# Substitutions in a minibinder against the Disabled PID domain

The target is the PID domain of protein Disabled from Drosophila melanogaster.

Target sequence: FGDGVQFKAKLIGILEVGEARGDRMCQEALQDLKMAIRAAGEHKQRITIHVTIDGLRLRDEKTGDSLYHHPVHKISFIAQDMTDSRAFGYIFGSPDSGHRFFGIKTDKAASQVVLAMRDLFQVVFELKKKEIEMARQQIQGKSLHDHSSQLAS

Starting binder sequence: SDNPLFSDQMVKKMREALEEVQEILDIAREMKRKGIDPALARKIVLNMISILEVLRDFFQGHPELYRRAQNFIDRFKALLQ

Predicted starting complex, target first:
């Protein structure tokens, strides 16, 4: 994922949610956002979604301006819309900042974005596990090497 | 819980990783108590806090793993004082 991938989409909306996860909650949020934008008569903002090792970045499609940057580890849940193969959403946040649901309408199948995000999540998680293993080896090697010579207390 | 972003295998791997974290914490505590290579110990403690903050956040939808990661973060931070 060093190079990242891009997807064309539209932002349906953003909704505060009470939990970090839950498929039913996400499906309801998606429907609420779709109903709100239809009721307001507003057009969805066109965006590009960039899935990179640094996280998920949403940019305005026309200007290229960065609208949101969400580190992957702060994305706690993703749901594909059960009624629309070109819609999905994700939950971003933390217990301290609260959680927000981002509803997305994709130009192509939403599953392409969902799978890219799952792959990114797995890659970053495995990198962190590797870093733990490396830290353990470093501290165990140093502790064993210097232990007897440093115990003059 | 069926979180599409992580699997039961990832939960299992996290539990295993936390055992390694415990080993690191135990060694770092001993190094501090005995005064062994305090610069290395501090560097590893800071590194572990950074790693654990990311992993804690990955599992904010998994209260048990979130709490365990936060507990380790607090314990490593205590070694910096």
């Amino acid at each position: 994922f060093g190079d990242g991938v891009q997807f064309k989409a539209k932002l349906i909306g953003i909704l505060e949610v009470g939990e970090a996860r839950g498929d039913r909650m996400c499906q309801e949020a998606l429907q609420d956002l779709k109903m709100a934008i239809r009721a307001a008569g507003e057009h969805k903002q066109r965006i590009t979604i960039h899935v990179t090792i640094d996280g998920l970045r949403l940019r305005d499609e026309k200007t290229g301006d960065s609208l949101y940057h969400h580190p992957v580890h702060k994305i706690s849940f993703i749901a594909q819309d059960m009624t629309d193969s070109r819609a999905f959403g994700y939950i971003f946040g933390s217990p301290d900042s609260g959680h927000r649901f981002f509803g997305i309408k994709t130009d192509k199948a939403a599953s392409q974005v969902v799978l890219a995000m799952r792959d990114l999540f797995q890659v970053v998680f495995e990198l962190k596990k590797k870093e733990i293993e490396m830290a353990r080896q470093q501290i165990q090697g140093k502790s064993l090497h210097d232990h007897s010579s440093q115990l003059a207390s | 819980s069926d979180n599409p972003l992580f699997s039961d295998q990832m939960v299992k791997k996290m539990r295993e990783a936390l055992e390694e974290v415990q080993e690191i914490l135990d060694i770092a505590r001993e190094m501090k108590r005995k005064g062994i290579d305090p610069a290395l110990a501090r560097k590893i403690v800071l590194n572990m806090i950074s790693i654990l903050e990311v992993l804690r956040d990955f599992f904010q939808g998994h209260p048990e793993l979130y709490r365990r990661a936060q507990n380790f973060i607090d314990r490593f931070k205590a070694l910096l004082q």

All structures and binding outcomes described here are computed predictions, not measurements.

## Mutant 1: Asp13 and Val20

With aspartate in place of Lys13 and valine in place of Glu20, the binder is predicted to bind about as well as the starting design, which remains the incumbent. In the binder's first helix, Asp13 trades a salt bridge to target Glu126 for one to target Lys129, and now shares the charge of Glu126. Val20 gives up a salt bridge to target Arg136, but touches Ile132 and removes a negative charge near Glu133. These gains and losses may cancel.

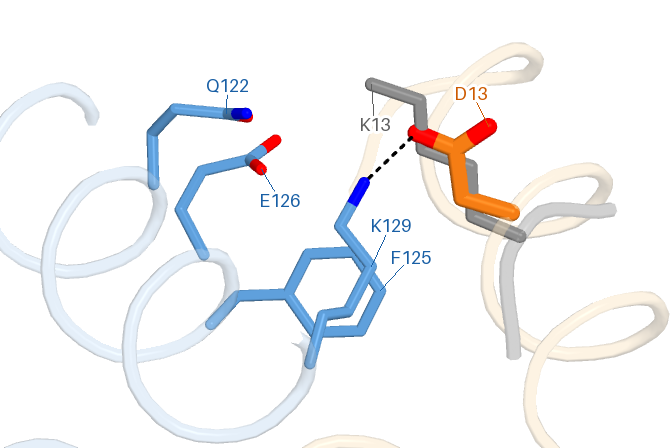
Aspartate (orange) in place of Lys13 (gray), with target Gln122, Phe125, Glu126 and Lys129 in blue. Dashes in these pictures mark polar contacts in a single prediction; only those that persist from model to model count as bonds in the text.

## Mutant 2: Ile6 and Leu47

Isoleucine in place of Phe6, together with leucine in place of Asn47, is predicted to weaken binding greatly. In the incumbent, Phe6 in the N-terminal loop has no consistent target contact, and Asn47 in the second helix only grazes target Ala135. The mutant cannot be placed reliably on the target, and those sparse contacts do not explain why. The pair is dropped.

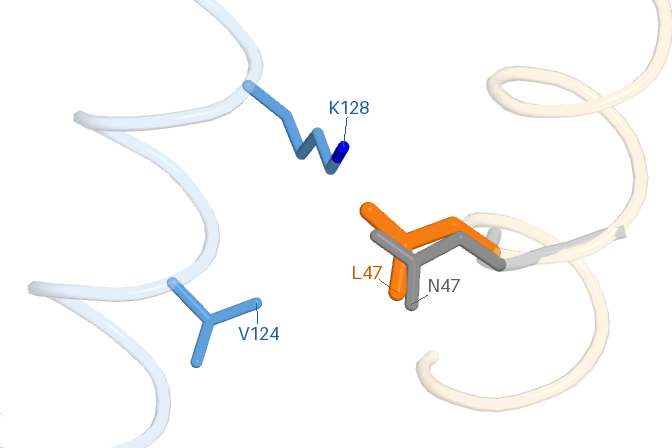
Leucine in place of Asn47, with target Val124 and Lys128 and the old binder overlaid on the new pose.

## Mutant 3: Met27

Methionine in place of Ile27 leaves predicted binding essentially unchanged, and the incumbent stands. Both side chains reach from the first helix to target Ile139 and Gln140, suggesting that a flexible hydrophobic chain covers this patch about as well as a branched one.

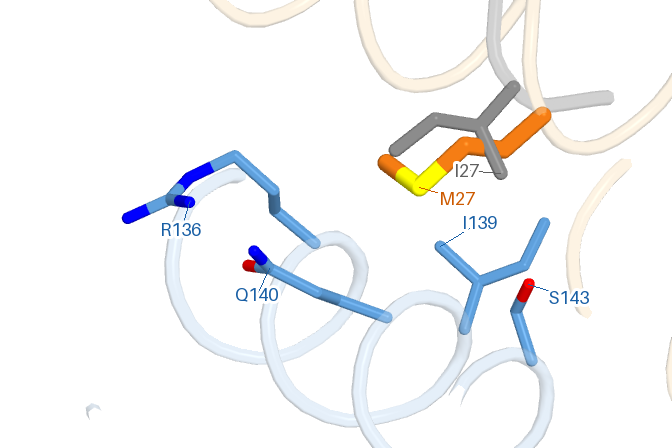
Methionine in place of Ile27, beside target Arg136, Ile139, Gln140 and Ser143.

## Mutant 4: Ile3 and Ser54

A mutant with isoleucine in place of Asn3 and serine in place of Val54 is predicted to bind worse and is set aside. Binder Asn3 hydrogen-bonds to the backbone of target Ser76; the isoleucine side chain cannot, and lies against target Val114 and Arg118 instead. In the second helix, Ser54 exchanges valine's packing against target His73 and Lys128 for a hydrogen bond to that lysine. Either loss could be responsible.

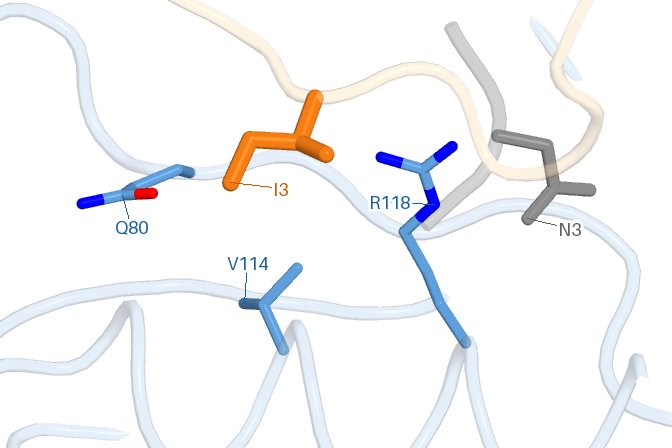
Isoleucine in place of Asn3, with target Gln80, Val114 and Arg118 and the old binder overlaid on the new pose.

## Mutant 5: Val20 and Met58

Combining valine in place of Glu20 with methionine in place of Phe58 is predicted to weaken binding sharply. The incumbent's Glu20 pairs with target Arg136, while Phe58, in the second helix, nestles among target His73, Phe121 and Val124. Disturbing both sites may be too costly, but the mutant's placement is too uncertain to reveal a cause. The incumbent is retained.

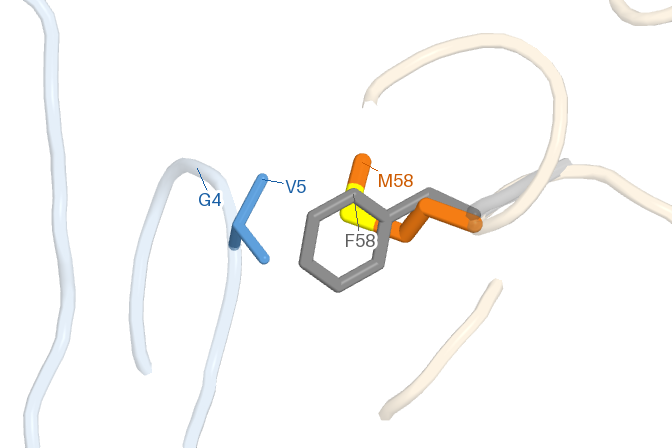
Methionine in place of Phe58, with target Gly4 and Val5 and the old binder overlaid on the new pose.

## Mutant 6: Asp13 and Arg27

With aspartate in place of Lys13 and arginine in place of Ile27, the design is predicted to bind better and becomes the incumbent. Asp13 again switches its salt bridge from target Glu126 to Lys129. Arg27 keeps contact with target Ile139 and adds a hydrogen bond to Ser143, as suits a long side chain with a polar tip. The neutral result of mutant 1, which also has Asp13, hints that arginine contributes, but neither substitution is tested alone.

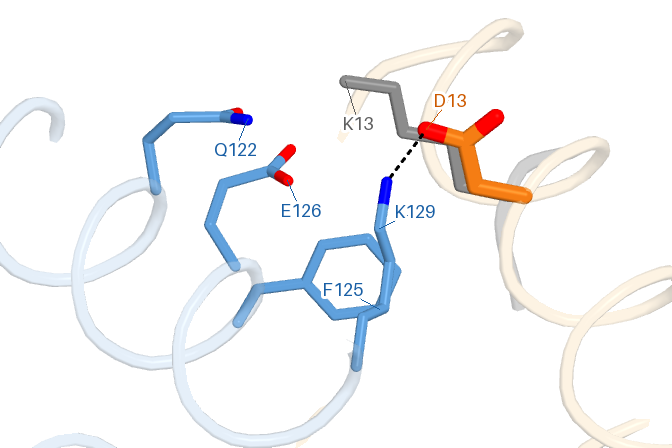
Aspartate in place of Lys13, facing target Gln122, Phe125, Glu126 and Lys129.

## Mutant 7: Thr61

Threonine in place of Gly61 is predicted to strengthen binding and is carried forward. The incumbent's glycine, in the loop after the second helix, only brushes target Arg21, whereas threonine rests against it. The added surface probably helps, and threonine may also stiffen the loop. Binder Asp2 meanwhile gains a hydrogen bond to the backbone of target Asp23.

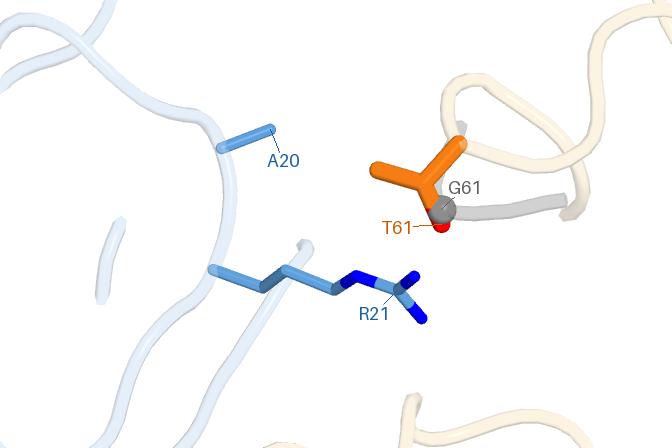
Threonine in place of Gly61, next to target Ala20 and Arg21.

## Mutant 8: Ile6 and Met58

Isoleucine in place of Phe6 and methionine in place of Phe58 yield a design predicted to bind slightly better, and both enter the incumbent. Ile6 settles against target Phe121, which Phe6 scarcely reaches. Met58 preserves contacts with target His73, Phe121, Val124 and Phe125 and adds a main-chain hydrogen bond to His73. Each substitution also occurs in a much poorer mutant (2 or 5), so its effect appears to depend on the accompanying residues.

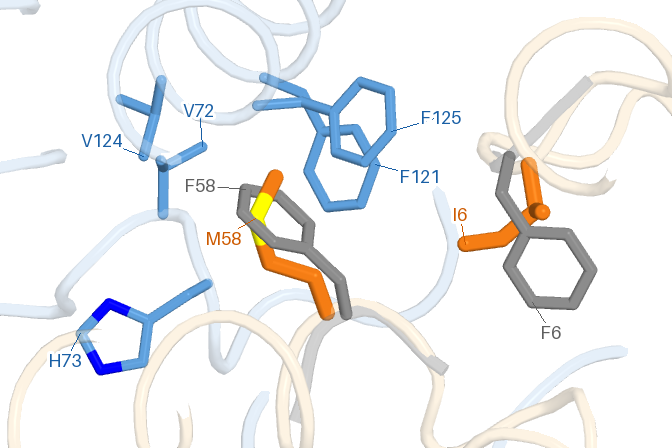
Methionine in place of Phe58 and isoleucine in place of Phe6, with target Val72, His73, Phe121, Val124 and Phe125.

## Mutant 9: Lys20 and Tyr47

With lysine in place of Glu20 and tyrosine in place of Asn47, predicted binding holds level, and neither is kept. Lys20 turns a like-charge encounter with target Glu133 into a salt bridge, and Tyr47 spreads over target Glu131 and Ala135, where asparagine makes little contact. Binder Asp2 loses its salt bridge to target Arg21, which may offset these gains.

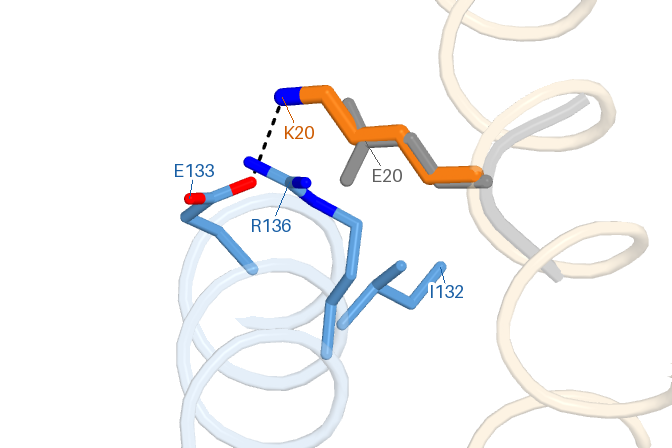
Lysine in place of Glu20, near target Ile132, Glu133 and Arg136.

## Mutant 10: Trp23 and Thr54

Tryptophan in place of Glu23 and threonine in place of Val54 are together predicted to make little difference, so the incumbent stays. In the first helix, Trp23 exchanges a salt bridge to target Arg136 for packing across Arg136, Ile139 and Gln140, perhaps an even trade. Thr54 resembles valine in shape and, unlike the earlier serine, still lies against target His73 and Lys128.

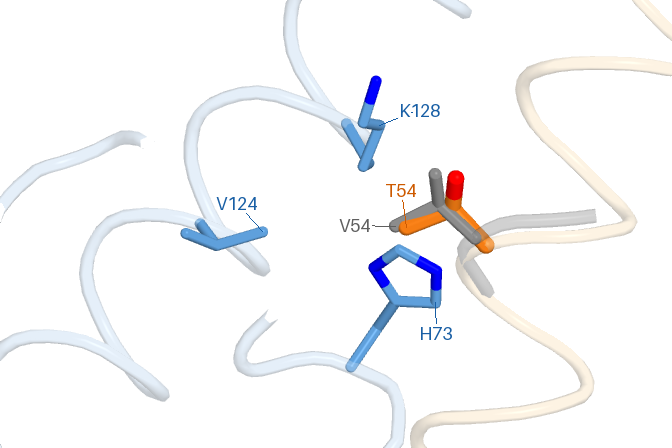
Threonine in place of Val54, with target His73, Val124 and Lys128.

## Mutant 11: Val10

The mutant with valine in place of Met10 is predicted to bind much like the incumbent and is not adopted. Methionine extends from the first helix to target Phe121 and Phe125, while the shorter valine reaches only Phe125. Other binder residues around Phe121 may make the lost contact dispensable.

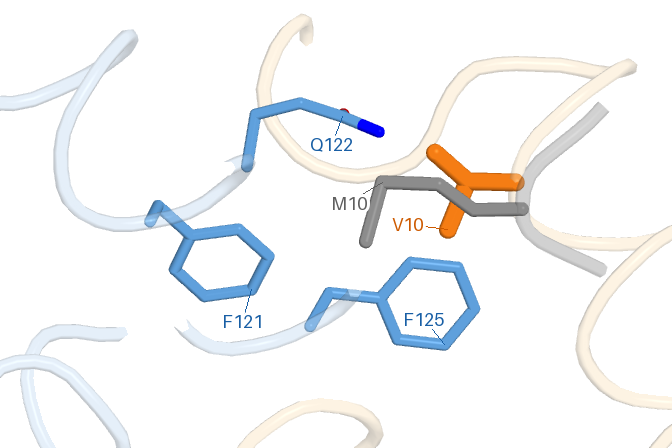
Valine in place of Met10, beside target Phe121, Gln122 and Phe125.

## Mutant 12: Glu13 and Leu44

Glutamate in place of Asp13, paired with leucine in place of Ile44, has no clear effect on predicted binding. The longer acid retains the salt bridge to target Lys129 and remains near Glu126. In the second helix, Leu44 keeps target Ile139 as a partner while exchanging Gln138 for Ala135. The conserved chemistry plausibly explains the tie, and the incumbent is unchanged.

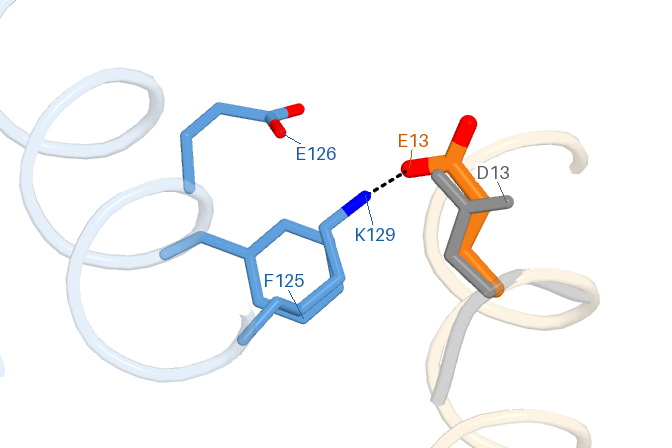
Glutamate in place of Asp13, with target Phe125, Glu126 and Lys129.

## Mutant 13: His57 and Val58

With histidine in place of Asp57 and valine in place of Met58, the binder is predicted to bind far worse, and the pair is discarded. His57 still touches target His73 but loses Lys74, whose charge complements aspartate. Val58 keeps only target Phe121, giving up Val124, Phe125 and His73, including the main-chain hydrogen bond. Valine is probably too short for this site, although the missing acid may share the blame.

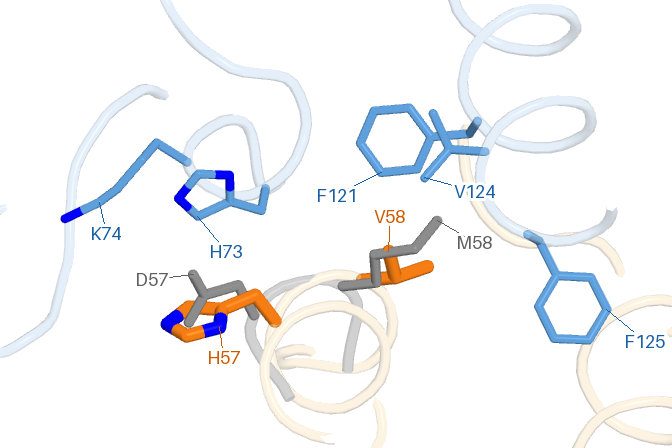
Valine in place of Met58 and histidine in place of Asp57, with target His73, Lys74, Phe121, Val124 and Phe125.

## Mutant 14: Val5 and Tyr44

Valine in place of Leu5 and tyrosine in place of Ile44 leave predicted binding about the same and are not carried forward. Leu5 spans target Ile75 through Ile78, Arg118 and Phe121, of which Val5 retains only Ile78 and Phe121. Tyr44 maintains contact with target Gln138 and Ile139 and adds a hydrogen bond to the Gln138 backbone, possibly compensating.

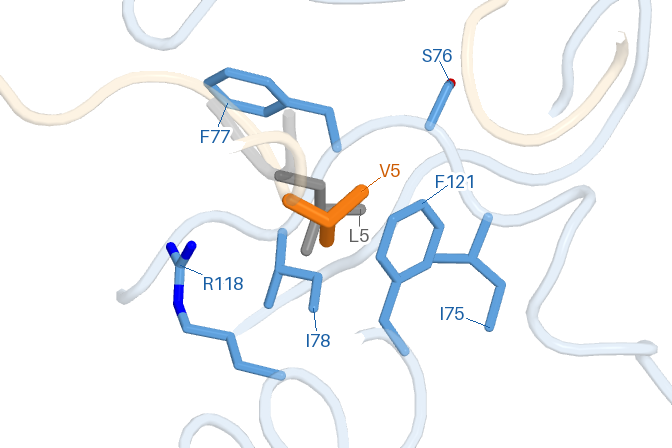
Valine in place of Leu5, among target Ile75 through Ile78, Arg118 and Phe121.

## Mutant 15: Ile31

Isoleucine in place of Met31 is predicted neither to strengthen nor to weaken binding appreciably, and methionine stays. Either residue leans from the first helix onto target Ile139, so this nonpolar contact seems to tolerate a change in shape.

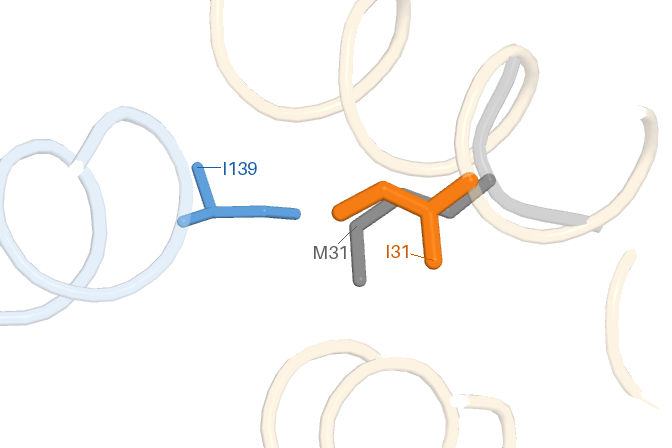
Isoleucine in place of Met31, next to target Ile139.

## Mutant 16: Asn20

With asparagine in place of Glu20, the mutant is predicted to bind about as well as the incumbent, which is retained. The neutral amide stays against target Arg136 and removes the like charge near Glu133. That repulsion seems to cost little, consistent with the level results of mutants 1 and 9.

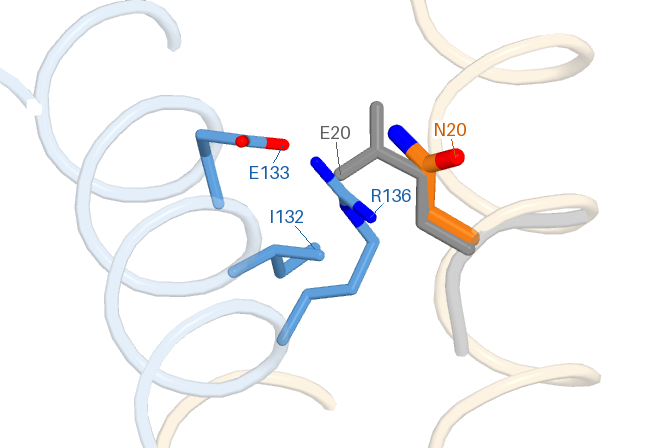
Asparagine in place of Glu20, near target Ile132, Glu133 and Arg136.

## The resulting design and the target's preferences

Mutant 8 is the best design overall and is predicted to bind far better than the starting binder. It carries the substitutions Ile6, Asp13, Arg27, Met58 and Thr61.

Final binder sequence: SDNPLISDQMVKDMREALEEVQEILDRAREMKRKGIDPALARKIVLNMISILEVLRDMFQTHPELYRRAQNFIDRFKALLQ

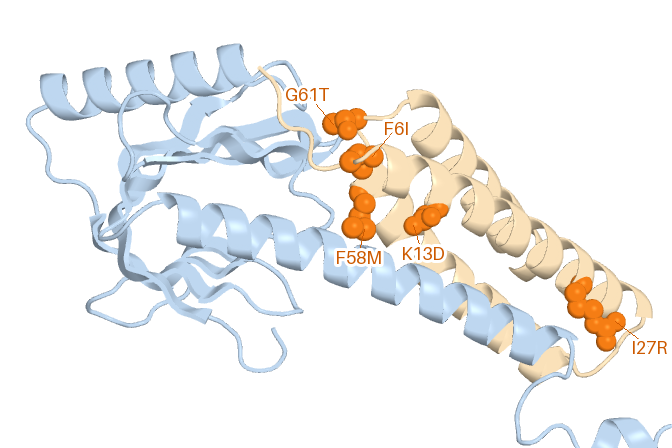
The final complex, with the target pale blue, the binder pale orange and side chains that differ from the start as orange spheres.

The predictions favor a hydrophobic binder face along the target helix running from Phe121 to Ile139. Binder Leu5, Ile6, Met10, Met14, Leu55, Met58 and Phe59 cover target Phe121 and Phe125, while binder Val21, Ile24, Met31, Ile44 and Ile51 extend the interface over target Ile132 and Ile139. Binder position 58 appears to need the reach of methionine or phenylalanine, whereas positions 10, 31 and 44 accept the other hydrophobic side chains tried.

Around this core, the predictions favor threonine at binder position 61 against target Arg21, the only gain traced to a single substitution. They also favor an acid at position 13, facing target Lys129, in combination with arginine at position 27 beside target Ile139. Binder Gln60 supplies hydrogen bonds to target Gly93 and His99, though its importance is untested, and charge at binder position 20 seems to matter little.

The binder combinations to avoid are Ile3 with Ser54 and His57 with Val58, both of which reduce packing around target His73 and remove polar contacts. Ile6 with Leu47 and Val20 with Met58 are also strongly disfavored in the starting background, although Ile6 and Met58 both belong to the best design, so a substitution is best judged in the sequence that will carry it.